User: The target is a bacterial anti-anti-sigma factor: MGVPLIEHDRYLLVPIQSRLTDTELSELRAALLRWVREQHPRGVMIDVTLLDVLDAYAVRTLSDVGHWARLGGAPTVVVGIRSEVAQAMDRFGLAFEEVATAPNWAEGLRVLAESA
The starting binder is a nanobody: DVQLVESGGGLVNPGGSLRLSCAASGRSLSNDIVGWFRQAPGKEREFVVAILPGGLTFDAVSLEGRFTISRDNAKNTVYLQINSLRPEDTAVYYCASMRVSNGQVVNSKKDYDYWGQGTLVTVSS

Predicted structure:
């Protein structure tokens, strides 16, 4: 199952529709970093609103995207982490490092615009 | 053979509302990205709104939330509700669909595989 992209005002929006396998996450990472390198977006917003779980590999992979996209000139934000998902992350000691978070798209776009 | 057929266009007064339909045959829309585009006379075809299989929708910010997309999978049909119509909304409205895959750009007309013939919306001045 693929992850479509949305281009808005030169931002790259990434709506994750369903839980991804480790392989699918690795492929997504490669695709996003290639896109950042080739298209030079103003920023990247990854929407996880539809996900009911974020395991260690997902958190690490998305944080890695944020790290390398920022070095490529594209600040990155993860939006839509549900409160029950955030609580589960806290229980397992998981946190997004090297990538900003915001509650929704509107706040995420504000974060990206301020980081430009 | 895949076919998308738009309907519901017509002449409307400013401030009015209109509901367009896009009925599909030969392919289920339930797992597709479906978008609406429009083309005003002398202009390029532009993105209006799209709906993803998971129900997420994305609309063009310039349209100020006046355009709402919905999907009825049982009827294999997608709808566009247009509210607070303005003369600048006069255009041929097209629906389009594509399979979900990595790297497709939802609001780029170039990535859509199937297109309808369009339905004309005219907003009187």
């Amino acid at each position: 199952m693929g992850v479509p992209l949305i281009e808005h005002d030169r931002y790259l929006l990434v709506p994750i529709q369903s839980r991804l396998t480790d392989t699918e996450l690795s492929e997504l990472r490669a695709a996003l970093l290639r896109w950042v390198r080739e298209q030079h977006p103003r920023g990247v917003m990854i929407d996880v609103t539809l996900l009911d779980v974020l395991d260690a590999y997902a958190v690490r992979t998305l944080s890695d995207v944020g790290h390398w996209a920022r070095l490529g000139g594209a600040p990155t934000v993860v939006v839509g982490i549900r409160s029950e998902v955030a609580q589960a992350m806290d229980r397992f000691g998981l946190a997004f490092e090297e990538v900003a978070t915001a509650p929704n798209w509107a706040e995420g776009l504000r974060v990206l615009a301020e980081s430009a | 053979d895949v076919q998308l057929v738009e309907s519901g266009g017509g002449l409307v007064n400013p401030g009015g509302s209109l509901r367009l339909s896009c009925a599909a045959s030969g392919r289920s829309l339930s797992n597709d990205i479906v978008g609406w585009f429009r083309q005003a006379p002398g202009k390029e075809r532009e993105f209006v709104v799209a709906i993803l299989p998971g129900g997420l929708t994305f609309d063009a910010v310039s349209l100020e939330g006046r355009f709402t997309i919905s999907r009825d999978n049982a009827k294999n049909t997608v709808y566009l509700q247009i509210n607070s119509l303005r003369p600048e909304d006069t255009a041929v409205y097209y629906c389009a669909s594509m399979r979900v895959s990595n790297g497709q750009v939802v609001n780029s007309k170039k990535d859509y595989d199937y297109w309808g013939q369009g339905t004309l919306v005219t907003v009187s001045s």
Where do they meet?

Advisor: The nanobody's CDR3 runs along the target's N-terminal stretch, hydrogen bonding to the backbone of Val3, Leu5 and Glu7. CDR1 touches target Pro4, while CDR2 covers a patch including Ile6, His8, Pro15, Gln17 and Trp105. Numbering is sequential along each chain. All structures and binding effects here are computed rather than measured. Each mutant is built on and compared with the reference, the best design so far.

User: Does p.Ser101Asn + p.Gly103Glu make the binder stick better?

Advisor: No, predicted binding is worse. In the reference's CDR3, Ser101 grazes target Gly2, Val3 and Pro4, and Gly103 makes a backbone hydrogen bond with Val3. The mutant has no reliable docking position, and neither mutation can be blamed individually.

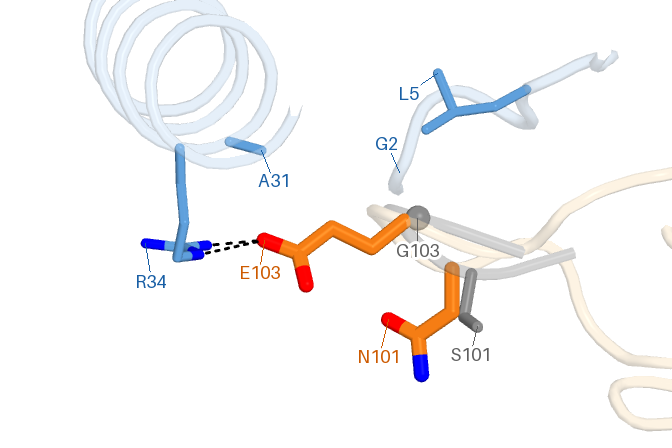
Binder p.Ser101Asn + p.Gly103Glu near target Gly2, Leu5, Ala31 and Arg34, with old side chains gray, new ones orange and target residues blue. In every panel, a dashed line is a polar contact in that particular model; the text counts only contacts that most of the models share.

User: Is p.Asn102Phe enhancing, neutral or detrimental?

Advisor: Enhancing, by prediction. In CDR3, Asn102 touches target Gly2 and hydrogen bonds to Val3's backbone. Phenylalanine lies against Met1, Gly2 and Val3 and reaches helix residues Glu24, Glu27 and Leu28, probably burying more nonpolar surface. Binder Ser101 also gains a backbone hydrogen bond with Val3. This becomes the reference.

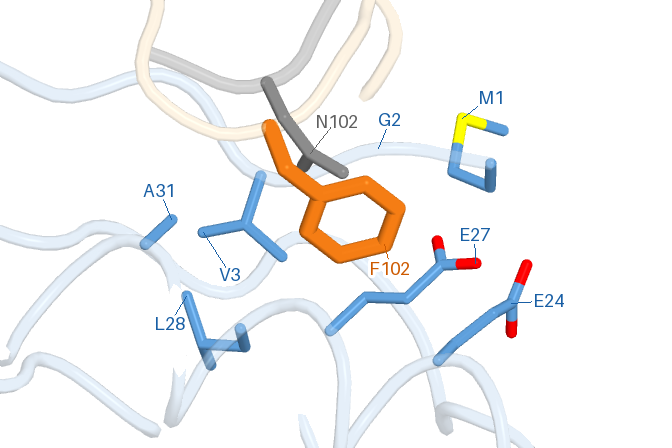
Binder p.Asn102Phe with target Met1, Gly2, Val3, Glu24, Glu27 and Leu28.

User: Should I prioritize p.Tyr112Phe?

Advisor: No particular reason; predicted binding is about unchanged. Neither side chain at this CDR3 position keeps steady contact with the target. The binder shifts, gaining contacts with target His8 and Asp47 while losing Leu52's packing on target Pro4 and Gln17 and Ser101's backbone bond. These may cancel out. The reference stays.

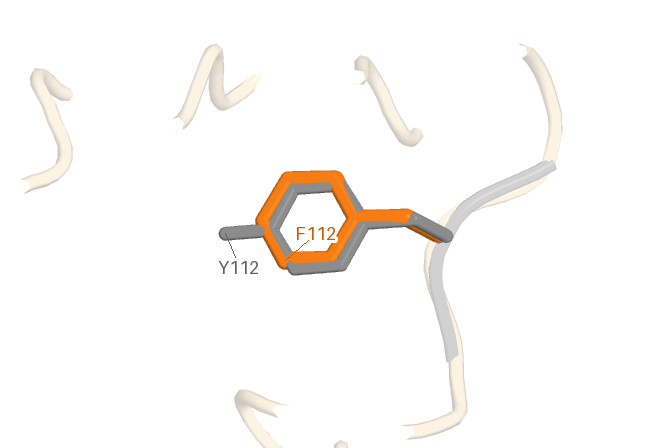
Binder p.Tyr112Phe, with the old binder laid onto the new pose and no target residue close enough to draw.

User: Does p.Gly54Asp + p.Gly103Arg weaken or strengthen the association?

Advisor: It weakens it greatly in the prediction. In the reference, CDR2's Gly54 brushes target Gln17, and Gly103 brushes Val3, Leu5 and Ala31. The mutant cannot be placed confidently. Charged side chains may fit poorly where glycines approach the target, but their effects are not separable.

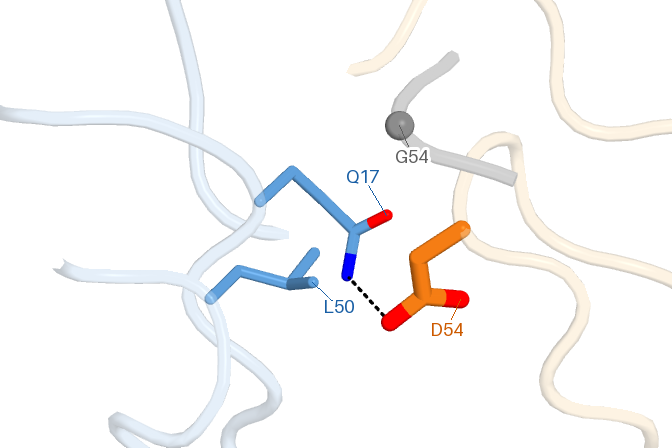
Binder p.Gly54Asp near target Gln17 and Leu50.

User: What is your verdict on p.Phe58Arg: help, hindrance or neither?

Advisor: A large predicted hindrance. CDR2's Phe58 rests on target Ile6 and Trp105, and arginine leaves no dependable model of the complex. This hydrophobic patch probably suits a ring better than a flexible, charged side chain.

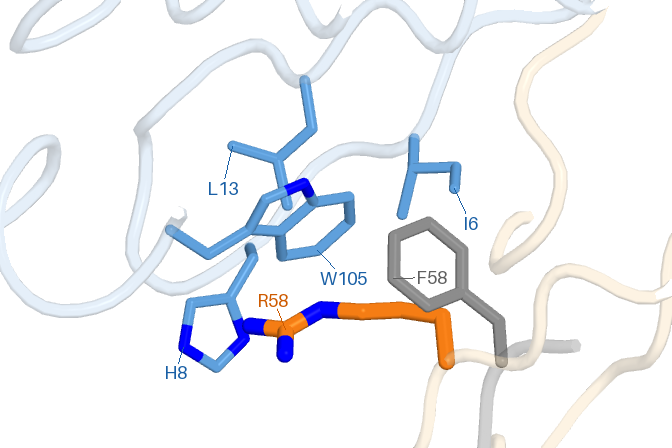
Binder p.Phe58Arg with target Ile6, His8, Leu13 and Trp105.

User: Is p.Val100Thr + p.Gln104Leu an improvement over the reference?

Advisor: No, it is a predicted step backward. Within CDR3, Val100 touches target Gly2, and Gln104 pairs its backbone with Leu5. The mutant's placement is uncertain, so contacts cannot show which mutation matters.

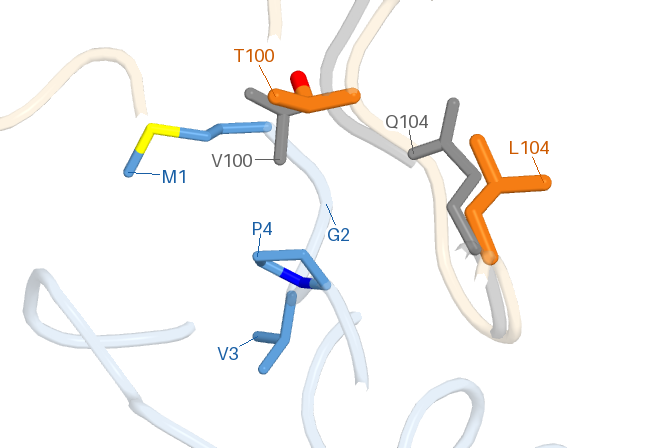
Binder p.Val100Thr + p.Gln104Leu with target Met1, Gly2, Val3 and Pro4.

User: Does p.Gly103Tyr make the binder stick better?

Advisor: No, computed binding is worse. Glycine's light contact with target Val3, Leu5 and Ala31 gives way to a complex with no trustworthy arrangement. The loop may need glycine's small size or backbone freedom.

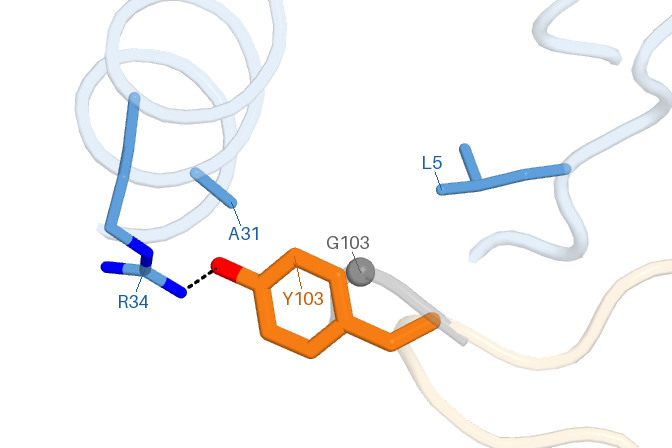
Binder p.Gly103Tyr near target Leu5, Ala31 and Arg34.

User: How would you classify p.Asn107Asp?

Advisor: Detrimental, as modelled. CDR3's Asn107 hydrogen bonds to target Glu7's backbone, whereas aspartate only skims Glu7 and His8. The likely cost is losing the amide's hydrogen-bond donor, perhaps with repulsion from Glu7.

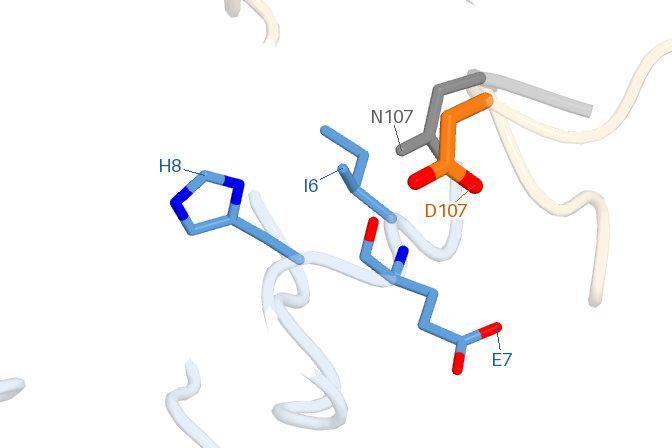
Binder p.Asn107Asp with target Ile6, Glu7 and His8.

User: Should I prioritize p.Leu56Trp + p.Phe102Arg?

Advisor: No, predicted binding falls sharply. In the reference, CDR2's Leu56 touches target Gln17, and Phe102 bridges the target's N-terminus and helix. No convincing complex emerges for the mutant. Losing that ring plausibly hurts, despite nearby glutamates that might attract arginine, but the tryptophan could also be responsible.

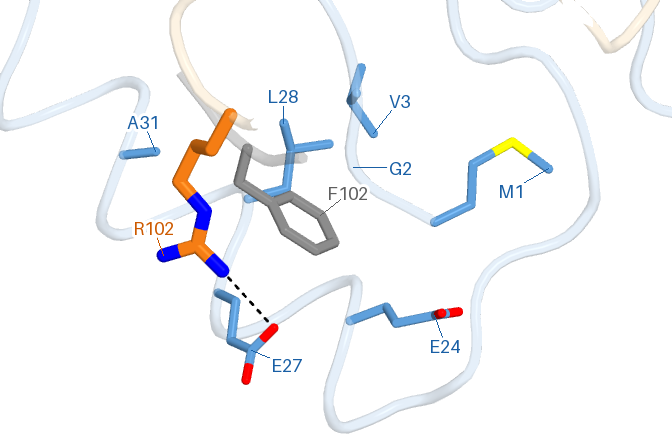
Binder p.Phe102Arg with target Met1, Gly2, Val3, Glu24, Glu27 and Leu28.

User: Does p.Asn107Tyr weaken or strengthen the association?

Advisor: It is expected to weaken it greatly. The amide that bonds to target Glu7's backbone is gone, and the docking becomes unreliable. Together with the aspartate result, this suggests a need for a compact hydrogen-bond donor.

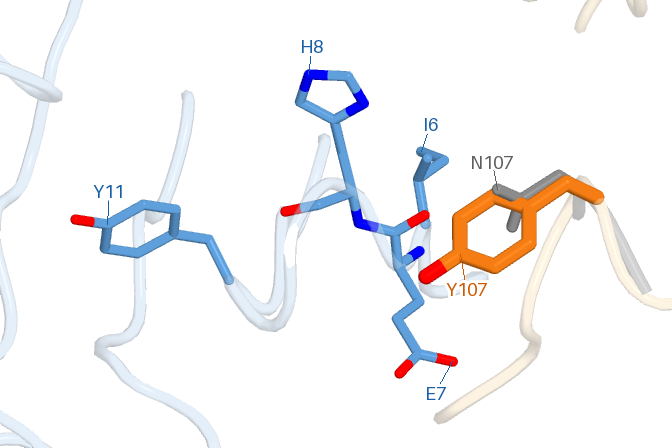
Binder p.Asn107Tyr laid onto the reference pose, near target Ile6, Glu7, His8 and Tyr11.

User: Is p.Gly55Phe + p.Val105Ala a help or a hindrance?

Advisor: A predicted hindrance. CDR2 position 55 has no lasting target contact either way. In CDR3, Val105 touches target Leu5, while alanine touches Trp35 instead. Binder Leu52 also loses target Gln17. Reduced packing or a disturbed CDR2 could each explain the decline.

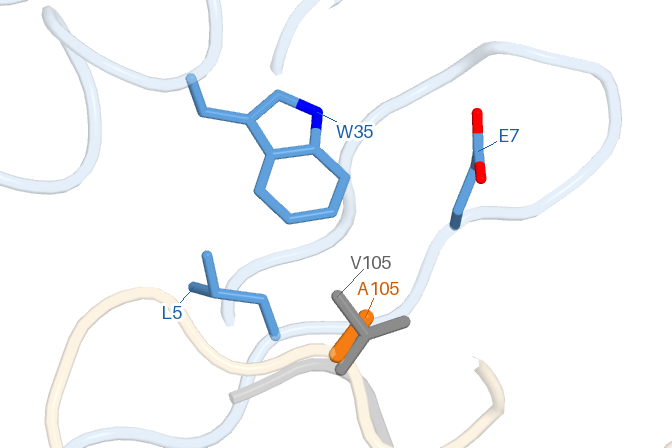
Binder p.Val105Ala with target Leu5, Glu7 and Trp35.

User: Is p.Gly103Asp an improvement over the reference?

Advisor: No, the prediction is a step backward. Where glycine only grazes the target, aspartate forms a salt bridge with target Arg34, but binder Ser101 loses its backbone bond to Val3. Every mutant replacing Gly103 fares worse, suggesting that loop shape matters more than an added charge pair.

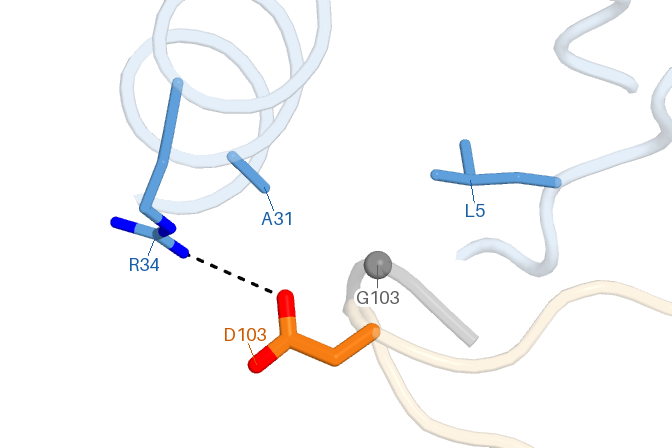
Binder p.Gly103Asp with target Leu5, Ala31 and Arg34.

User: Does p.Leu52Trp make the binder stick better?

Advisor: Yes, predicted binding improves greatly. CDR2's Leu52 contacts target Pro4 and Gln17; tryptophan spans Ile6, Pro15 and Gln17. Its broad ring probably covers this surface more fully, outweighing binder Val106's lost contact with Ile6. This becomes the reference, carrying Phe102 along.

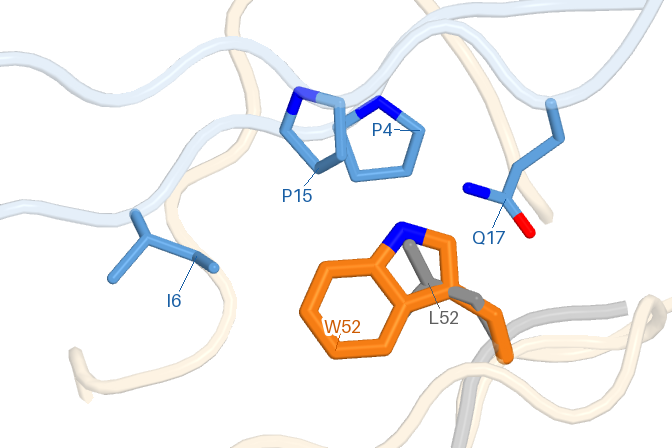
Binder p.Leu52Trp with target Pro4, Ile6, Pro15 and Gln17.

User: How would you classify p.Phe58Tyr + p.Val105Thr?

Advisor: Enhancing, as computed. Tyr58 keeps phenylalanine's packing on target Ile6, His8 and Trp105 and adds a hydrogen bond to His8. Binder position 105 moves from touching Ile6 and Trp35 to touching Leu5 and Ile6. The new bond may help, but neither mutation is tested alone. Both enter the reference.

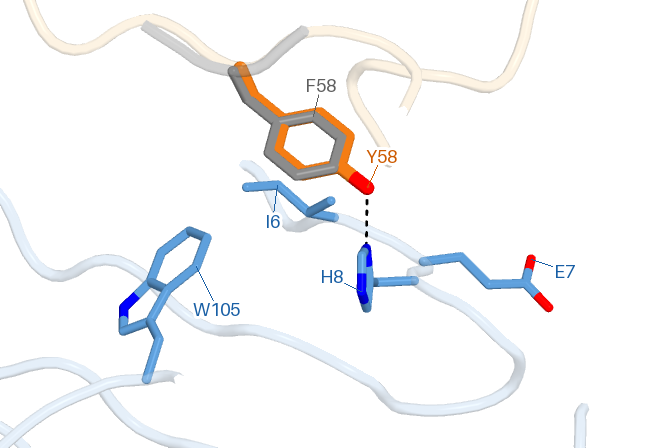
Binder p.Phe58Tyr with target Ile6, Glu7, His8 and Trp105.

User: Should I prioritize p.Ile33Phe?

Advisor: No, expected binding falls steeply. Both side chains at this CDR1 position rest on target Pro4, so the contacts do not explain the drop. The reference keeps isoleucine.

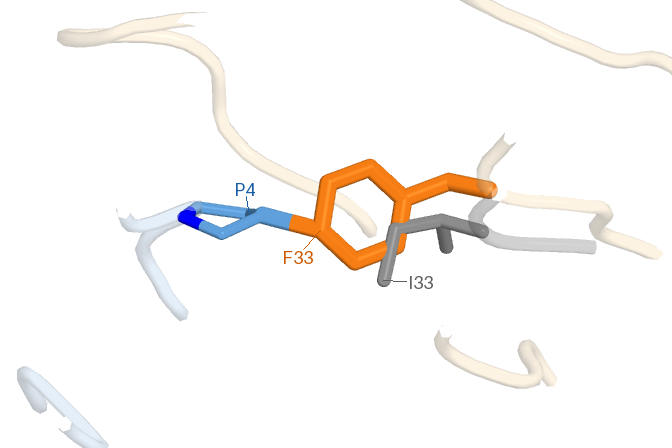
Binder p.Ile33Phe beside target Pro4.

User: Which design is best overall?

Advisor: The one carrying p.Leu52Trp + p.Phe58Tyr + p.Asn102Phe + p.Val105Thr. It has a confidently modelled interface and is predicted to bind far better than the start.
Its sequence is: DVQLVESGGGLVNPGGSLRLSCAASGRSLSNDIVGWFRQAPGKEREFVVAIWPGGLTYDAVSLEGRFTISRDNAKNTVYLQINSLRPEDTAVYYCASMRVSFGQTVNSKKDYDYWGQGTLVTVSS

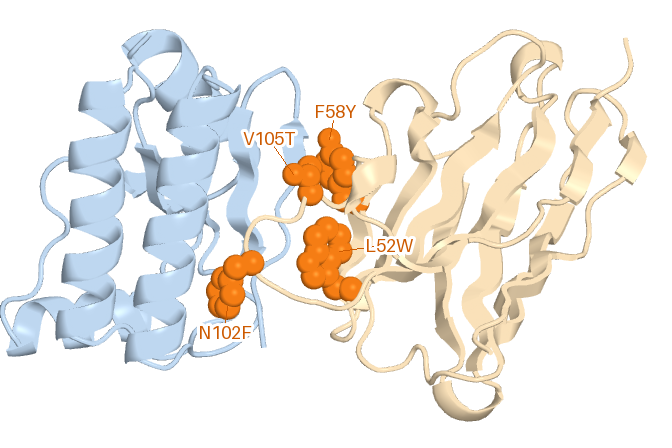
The final complex, with the target pale blue, the binder pale orange and side chains differing from the start as orange spheres.

User: What does this target want from a binder?

Advisor: The predictions favor a CDR3 that pairs with the target's N-terminal backbone, supported by well-placed aromatic rings. Binder Ser101 bonds to target Val3, Gln104 and Val106 to Leu5, and Asn107 to Glu7. The preferred rings are Phe102 between the target's N-terminus and helix, Trp52 across target Ile6, Pro15 and Gln17, and Tyr58 against Ile6, His8 and Trp105. Tyrosine's advantage is seen only together with binder Thr105.

They also favor keeping the binder's small, flexible Gly103, its compact amide at Asn107, and Ile33 against target Pro4. They argue against arginine at 58, aspartate at 103 or 107, and aromatic rings at 33, 103 or 107. Even a new salt bridge can accompany weaker predicted binding when backbone pairing is lost.